Engineer: The target is the nucleotide triphosphate diphosphatase NUDT15 from Gobiidae: FSAGEAARCGVGVLVTDSQHAGSVLLGKRKNSTGHGKYQLPGGHLEFGESWEACAEREVLEEAGVHLKHVCFAFVVNSVKLDEVYHYVTVFMRGELDRGRSAEPRNMEPDKNEGWTWTGWDEFPPNDQLFMPLADLRRQGFNPFKDQPDTQSQGS

The starting design is an 80-residue minibinder: SLREQVASARSAREVYEYVLNQARAASGSDEPSVEVLDAVIEELEEILAERRRAGGSTSPVTDEELAYAIRQLRKDAGWY

The predicted pose of the binder on its target:
């Protein structure tokens, strides 16, 4: 059923918070296999899972917080054939639900160095970002200026 | 085999550790190659898909626990 070279789908989550304007959660992957890139919370889209459910599950699993107002933000197609890598990444946006959660926690300290509220304009250089996140930024996407001409797409 | 080990494992941690040890042996190194990790991840994904198509498994490790182990291995491989 699954093929070794099939494209995979992932979800990356732009977690925002009213107490940290202009910032999203950003963490550095631990270098267990030689990779120390910065990432958003996120992961592989599991069979049968909606994009919203995946976003909520990954953020709870990795940062220990609940989200509200989860919605679609963007999608990128990331291909690097010399590493046999192909992910379509759906970027979801979600606001920290302060009614249900305190500050984010590092729930997987073996895999992530911790979460920091990082201003979108203060991100590390793209070559230090996990590839789908770097691809998102190369598109000129800004989660704090989603619709410069029209306020909404109706989603 | 990997299928036999998944069937007998008692926790997500046991699956995770067994798979890492298999990847190390296949790579000849304590730091397994990404190619080897990808191959074992794909095999685990096949096992999970087969379990879901069959409507379940008698394994002590649930489908959710197996999915969790796979997610941890993807992080080791540098993927999601």
């Amino acid at each position: 059923f699954s093929a070794g070279e099939a494209a995979r789908c992932g979800v990356g989550v732009l977690v925002t918070d009213s107490q940290h304007a202009g910032s999203v959660l950003l963490g550095k992957r631990k270098n267990s296999t030689g990779h120390g890139k910065y990432q958003l919370p996120g992961g592989h889209l599991e069979f049968g899972e909606s994009w919203e459910a995946c976003a909520e599950r990954e953020v709870l699993e990795e940062a220990g917080v609940h989200l509200k107002h989860v919605c679609f933000a963007f999608v990128v197609n990331s291909v690097k054939l010399d590493e046999v890598y192909h992910y379509v990444t759906v970027f979801m946006r979600g606001e920290l639900d302060r009614g249900r959660s305190a500050e984010p926690r590092n729930m997987e300290p073996d895999k992530n160095e911790g979460w920091t509220w990082t201003g979108w304009d203060e991100f590390p250089p793209n070559d230090q970002l996990f590839m789908p996140l770097a691809d998102l930024r190369r598109q000129g996407f800004n989660p704090f200026k989603d619709q410069p001409d029209t306020q909404s797409q109706g989603s | 085999s990997l299928r036999e080990q998944v069937a007998s494992a008692r926790s997500a941690r046991e699956v995770y550790e067994y798979v890492l040890n298999q990847a190390r042996a296949a790579s000849g190194s304590d730091e397994p190659s990404v190619e080897v990790l990808d191959a074992v991840i794909e095999e685990l994904e096949e096992i999970l898909a087969e379990r879901r198509r069959a409507g379940g498994s008698t394994s002590p490790v649930t489908d959710e626990e197996l999915a969790y182990a796979i997610r941890q291995l993807r992080k080791d491989a540098g993927w999601y």

Where do they meet?

Analyst: The binder's fourth helix faces a charged target patch including Glu46, Glu61, Glu62, Glu108 and Lys111. Its tail, Trp79 and Tyr80, rests against the target's strands. Nothing here has been made or measured; structures and binding effects are all predictions.

Engineer: What happens when binder arginine 52 goes to alanine?

Analyst: Predicted binding is stronger, making this the running best. In helix 3, arginine only grazes target Phe47, and alanine makes no lasting contact. Elsewhere, binder Asp38 gains a salt bridge to target Arg8, while backbone hydrogen bonds to target Arg29 and Thr33 disappear. Any benefit seems indirect.

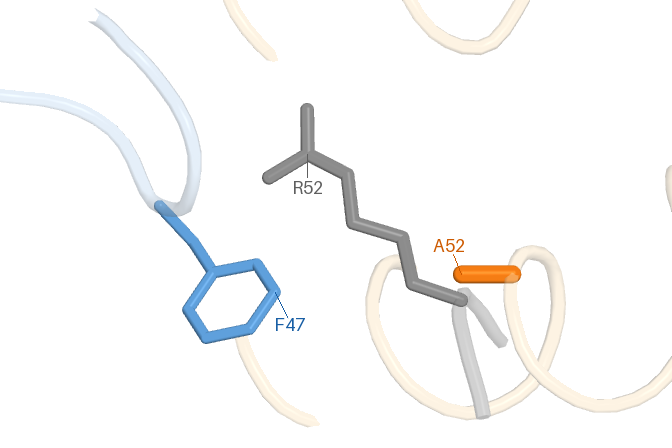
Arginine 52 to alanine near target Phe47, with the old side chain gray, the new orange and target residues blue. These views use one predicted model apiece and draw its polar contacts as dashes; some don't hold up in repeat predictions, and the text doesn't count them.

Engineer: And glutamate 42 to leucine, also in helix 3?

Analyst: It is predicted to be tolerated, without gain, so the running best stands. Glutamate has no stable partner, and leucine merely brushes target Ala3.

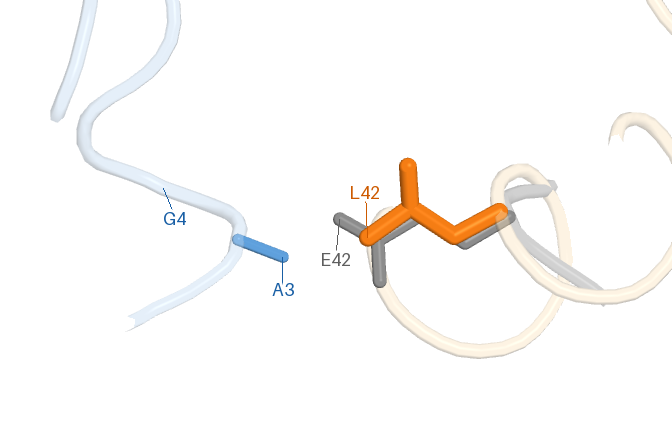
Glutamate 42 to leucine, beside target Ala3 and Gly4.

Engineer: In helix 4, glutamine 72 to phenylalanine?

Analyst: That scores far below the running best. Glutamine hydrogen-bonds to target Glu108, which a phenyl ring cannot do. The variant has no reliable placement, so its contacts are unknown.

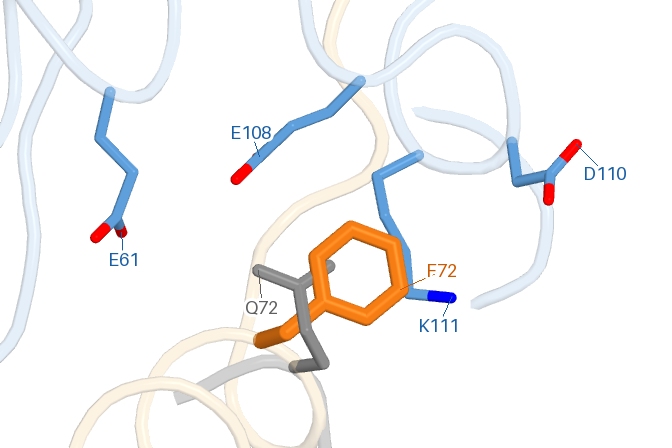
Glutamine 72 to phenylalanine, overlaid on the earlier pose near target Glu108 and Lys111.

Engineer: What about tyrosine 16 to tryptophan, in helix 2?

Analyst: Predicted binding is weaker. Tyrosine hydrogen-bonds to target Lys111, whereas tryptophan only lies against it, and binder Asp38 loses its bridge to target Arg8. The lysine probably prefers a hydroxyl to a larger ring.

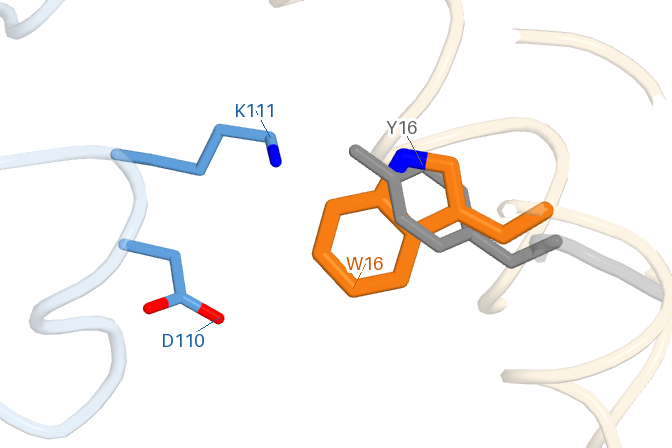
Tyrosine 16 to tryptophan, with target Asp110 and Lys111.

Engineer: How does arginine 71 to glutamine fare?

Analyst: It is much less likely to bind, by the model. This helix 4 arginine bridges target Glu46 and Glu61, despite resting against the like-charged target Arg57. Neutral glutamine cannot form salt bridges, which may explain why no convincing complex emerges.

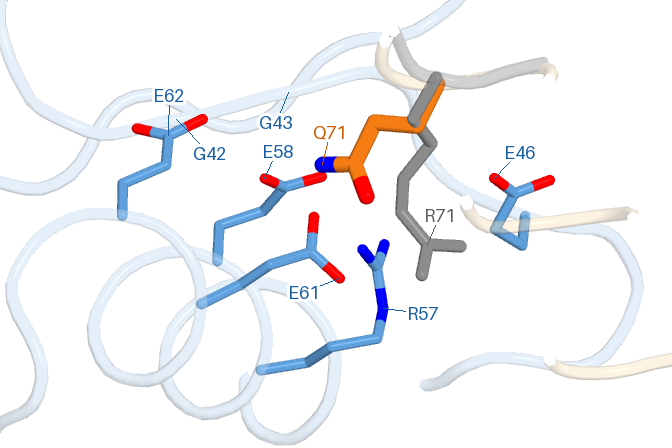
Arginine 71 to glutamine on the earlier pose, among target Glu46, Arg57 and Glu61.

Engineer: One helical turn along, lysine 75 to tyrosine?

Analyst: The swap is predicted to be severely damaging. Lysine pairs with target Glu62 and Glu108 and leans on target Lys111. With tyrosine the binder's position is uncertain; presumably those two carboxylates need a positive charge between them.

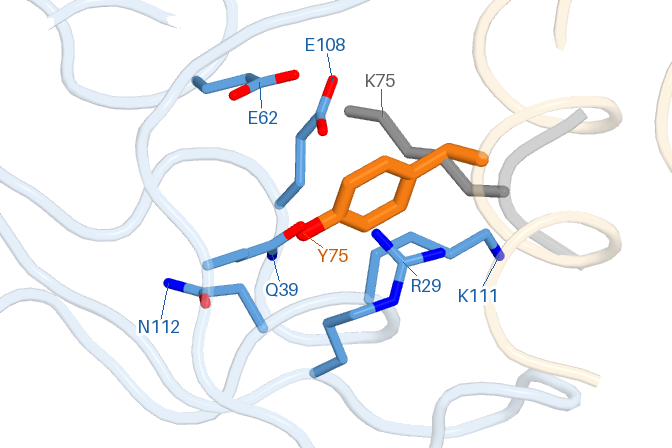
Lysine 75 to tyrosine on the earlier pose, with target Glu62, Glu108 and Lys111.

Engineer: Next door, aspartate 76 to leucine?

Analyst: Predicted binding is far weaker. Aspartate forms a salt bridge with target Lys111, while the leucine variant cannot be placed with confidence. A hydrocarbon likely leaves that charge poorly compensated.

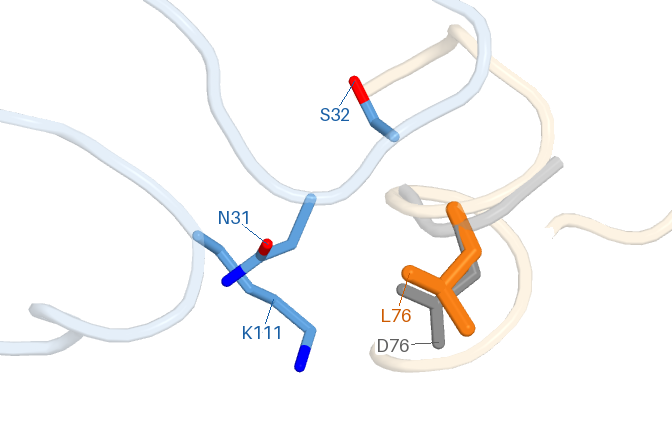
Aspartate 76 to leucine, near target Asn31, Ser32 and Lys111.

Engineer: What does arginine 74 to glycine do?

Analyst: It scores well below the running best. Arginine sits against target His44 and bridges target Glu46; glycine holds neither and may loosen helix 4. Binder Tyr80 also loses its hydrogen bond to target Thr89. New salt bridges elsewhere, including binder Arg71 to target Glu58, apparently cannot compensate.

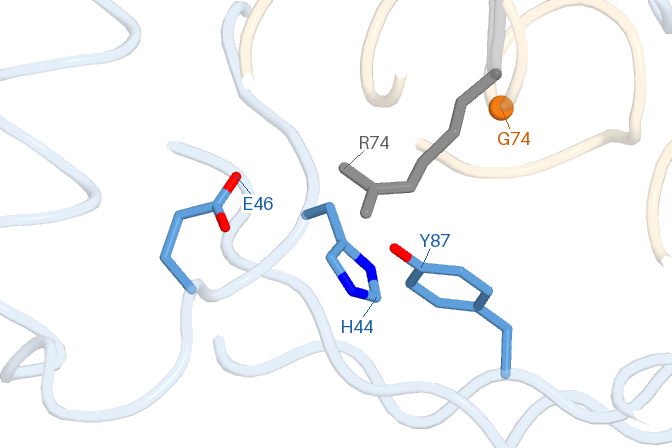
Arginine 74 to glycine, with target His44, Glu46 and Tyr87.

Engineer: This round combines glutamate 42 to histidine and tyrosine 68 to arginine. The result?

Analyst: The pair is less likely to bind, by the model. Position 42 stays without a steady partner. In helix 4, Tyr68 packs against target Glu61 and hydrogen-bonds to target Glu108, but arginine scarcely reaches either, despite its complementary charge. That loss is a plausible cause, though neither swap is isolated.

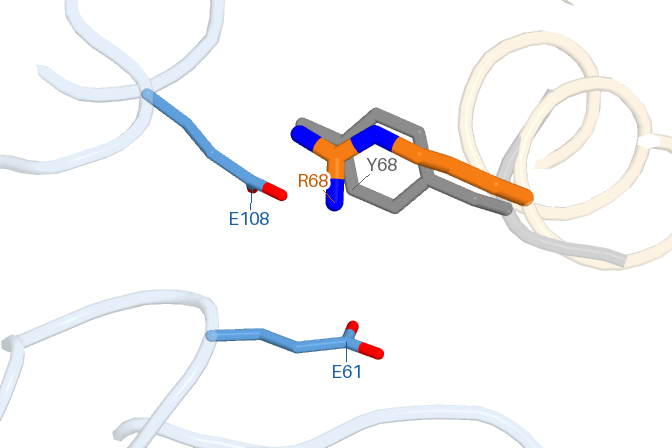
Tyrosine 68 to arginine, beside target Glu61 and Glu108.

Engineer: And arginine 74 to asparagine?

Analyst: Predicted binding is much weaker. Asparagine keeps contact with target His44 and adds a hydrogen bond to it, but forfeits the salt bridge to target Glu46. As with glycine, the missing charge and reach seem to matter.

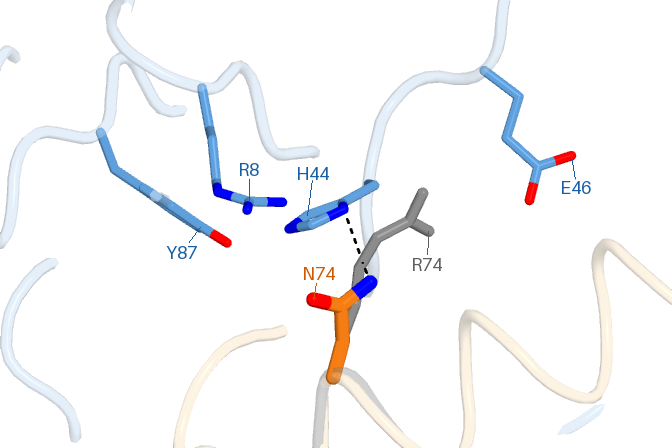
Arginine 74 to asparagine, with target Arg8, His44 and Glu46.

Engineer: At the binder's tip, tyrosine 80 to tryptophan?

Analyst: This is predicted to be advantageous and becomes the running best. Tyrosine occupies a pocket lined by target Gly10, Gly43, Tyr87, Thr89, Phe130 and Pro132. Tryptophan retains those contacts, including the Thr89 hydrogen bond, and also reaches target Val11, Gly12, Gly42 and Phe91. Glycines leave room, which the larger ring appears to fill better.

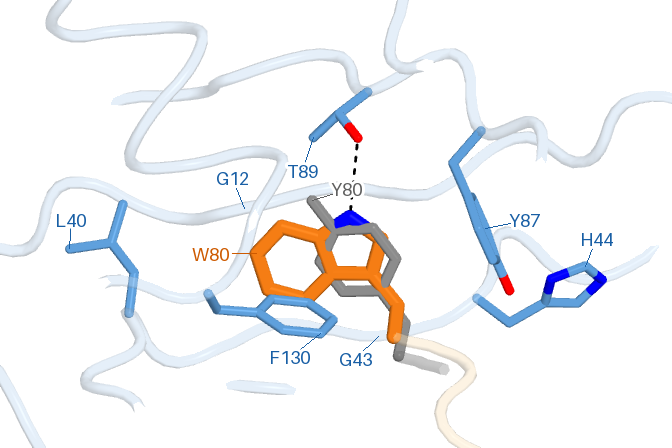
Tyrosine 80 to tryptophan, among target Gly12, Gly43, Tyr87, Thr89 and Phe130.

Engineer: What about glutamine 72 to tryptophan?

Analyst: It scores far below the new running best, with no trustworthy binding arrangement. Glutamine's hydrogen bond to target Glu108 is at stake again. Taken with phenylalanine, this suggests that bulky rings fit this polar spot poorly.

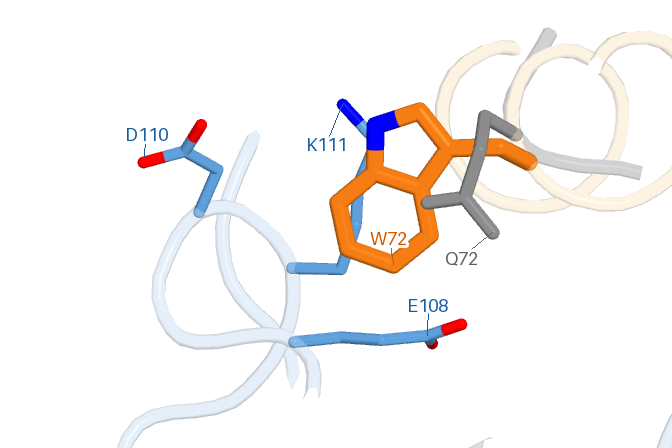
Glutamine 72 to tryptophan on the earlier pose, near target Glu108, Asp110 and Lys111.

Engineer: How about aspartate 38 to alanine together with threonine 58 to aspartate?

Analyst: Predicted binding is stronger, and both swaps join the running best. In helix 3, position 38 gives up its bridge to target Arg8 and just skims target Glu5 and Val84, while binder Glu45 takes over pairing with Arg8. Loop position 58 has no lasting contact either way. Binder Trp79 shifts its packing from target His44 to Tyr85, and binder Trp80 loses target Phe91. Neither swap can be credited alone.

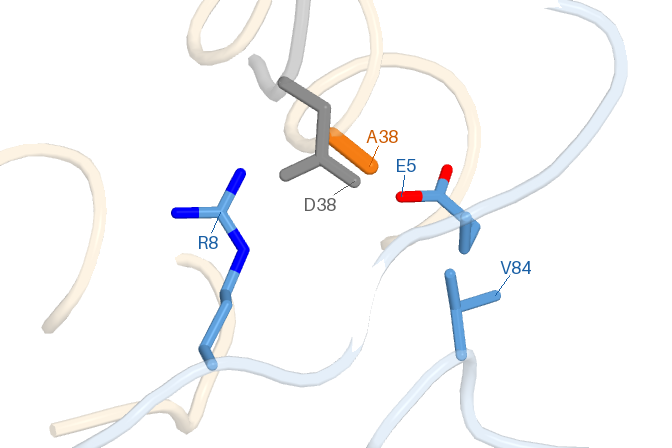
Aspartate 38 to alanine, with target Glu5, Arg8 and Val84.

Engineer: And tyrosine 68 to lysine with arginine 71 to valine?

Analyst: Together they are predicted to be highly damaging, and the placement becomes unreliable. The swaps remove the ring against target Glu61 and the charge bridging target Glu46 and Glu61. Losing Arg71 was costly before, but these two effects cannot be separated.

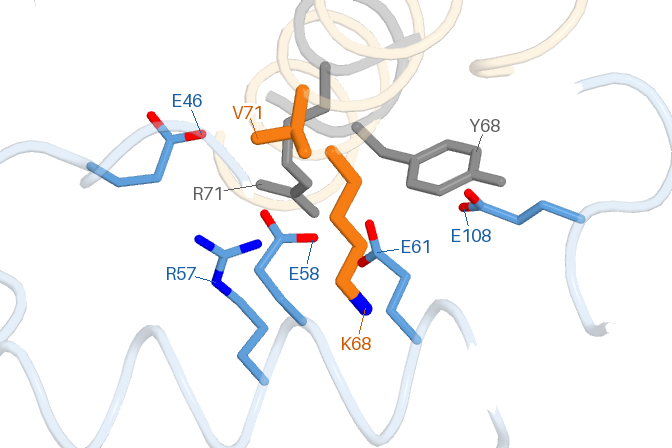
Tyrosine 68 to lysine and arginine 71 to valine on the earlier pose, near target Glu46, Glu61 and Glu108.

Engineer: What of arginine 74 to glutamine?

Analyst: It scores below the running best. Glutamine packs and hydrogen-bonds with target His44 and avoids arginine's like-charge approach to target Arg8, while binder Trp80 regains target Phe91. Yet all three replacements at 74 lose the bridge to target Glu46, the likely common cost.

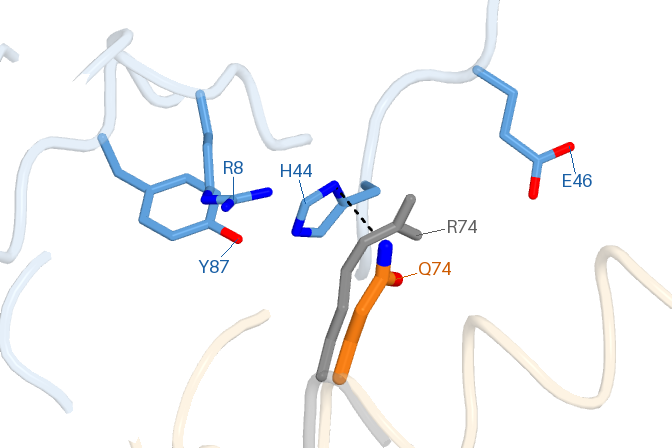
Arginine 74 to glutamine, with target Arg8, His44 and Glu46.

Engineer: Glutamate 31 to methionine, plus tyrosine 68 to serine?

Analyst: The combination is less likely to bind, by the model. Loop position 31 only grazes target Ser32 with either residue. Serine loses tyrosine's hold on target Glu61 and Glu108, and binder Arg71 stops packing against target Arg57. The contacts point toward position 68, without proving it.

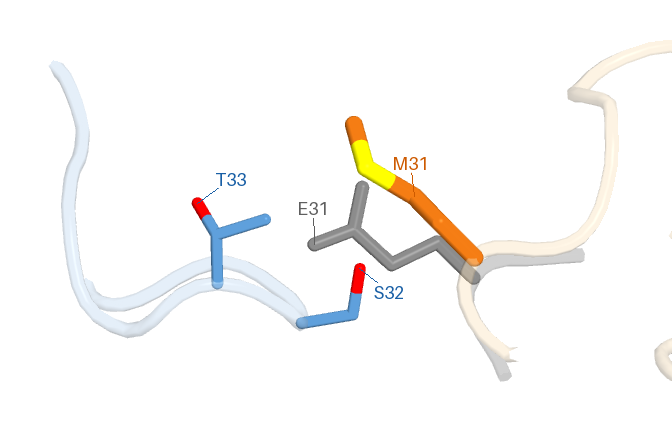
Glutamate 31 to methionine, near target Ser32 and Thr33.

Engineer: And valine 34 to isoleucine, in helix 3?

Analyst: Predicted binding is essentially unchanged, so valine stays. Both side chains rest on target Glu83 and Val84. Binder Glu42 picks up contacts with target Ala3 and the Gly4 backbone, to no evident benefit.

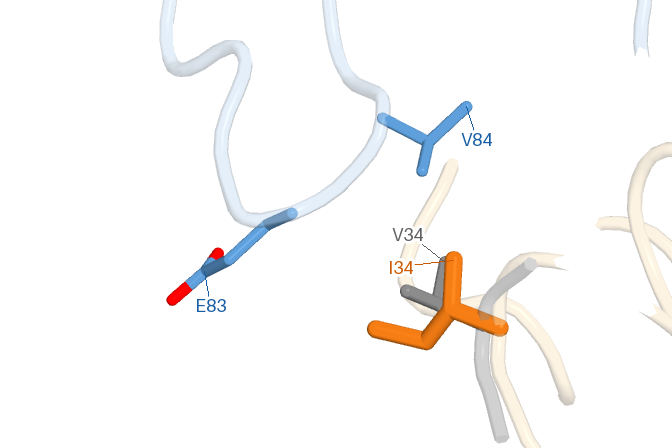
Valine 34 to isoleucine, against target Glu83 and Val84.

Engineer: Which design is best overall?

Analyst: The one carrying arginine 52 to alanine, tyrosine 80 to tryptophan, aspartate 38 to alanine and threonine 58 to aspartate. It scores far above the start, with a confidently predicted interface. Its sequence is: SLREQVASARSAREVYEYVLNQARAASGSDEPSVEVLAAVIEELEEILAERARAGGSDSPVTDEELAYAIRQLRKDAGWW

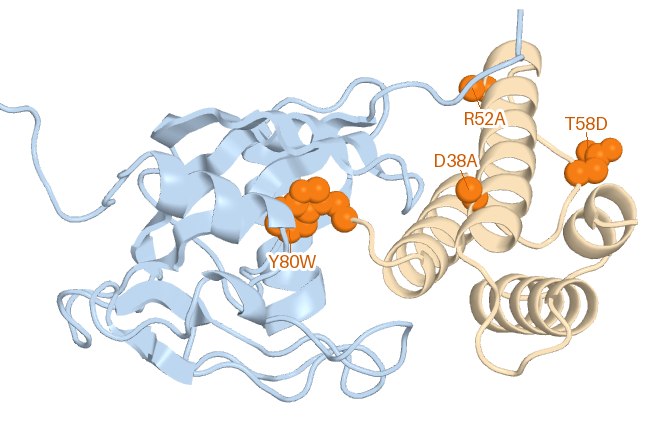
The final complex, with the target pale blue, the binder pale orange and changed side chains as orange spheres.

Engineer: So what does this target want from a binder?

Analyst: The predictions favor matched charges along binder helix 4: Arg71 for target Glu46 and Glu61, Arg74 for target Glu46, Lys75 for target Glu62 and Glu108, and Asp76 for target Lys111. They also favor hydrogen bonds from binder Gln72 to target Glu108 and binder Tyr16 to target Lys111. Binder Tyr68 looks worth keeping, though it only ever changes alongside another residue.

Extra bulk is favored at binder position 80, where tryptophan fills the glycine-lined pocket and hydrogen-bonds to target Thr89. Beside it, binder Trp79 packs against target Tyr85 and Tyr87. Helix 3 appears more forgiving. The swaps to avoid, by these predictions, neutralize helix 4's salt bridges, put large rings at 72, or trade the hydroxyl at 16 for bulk.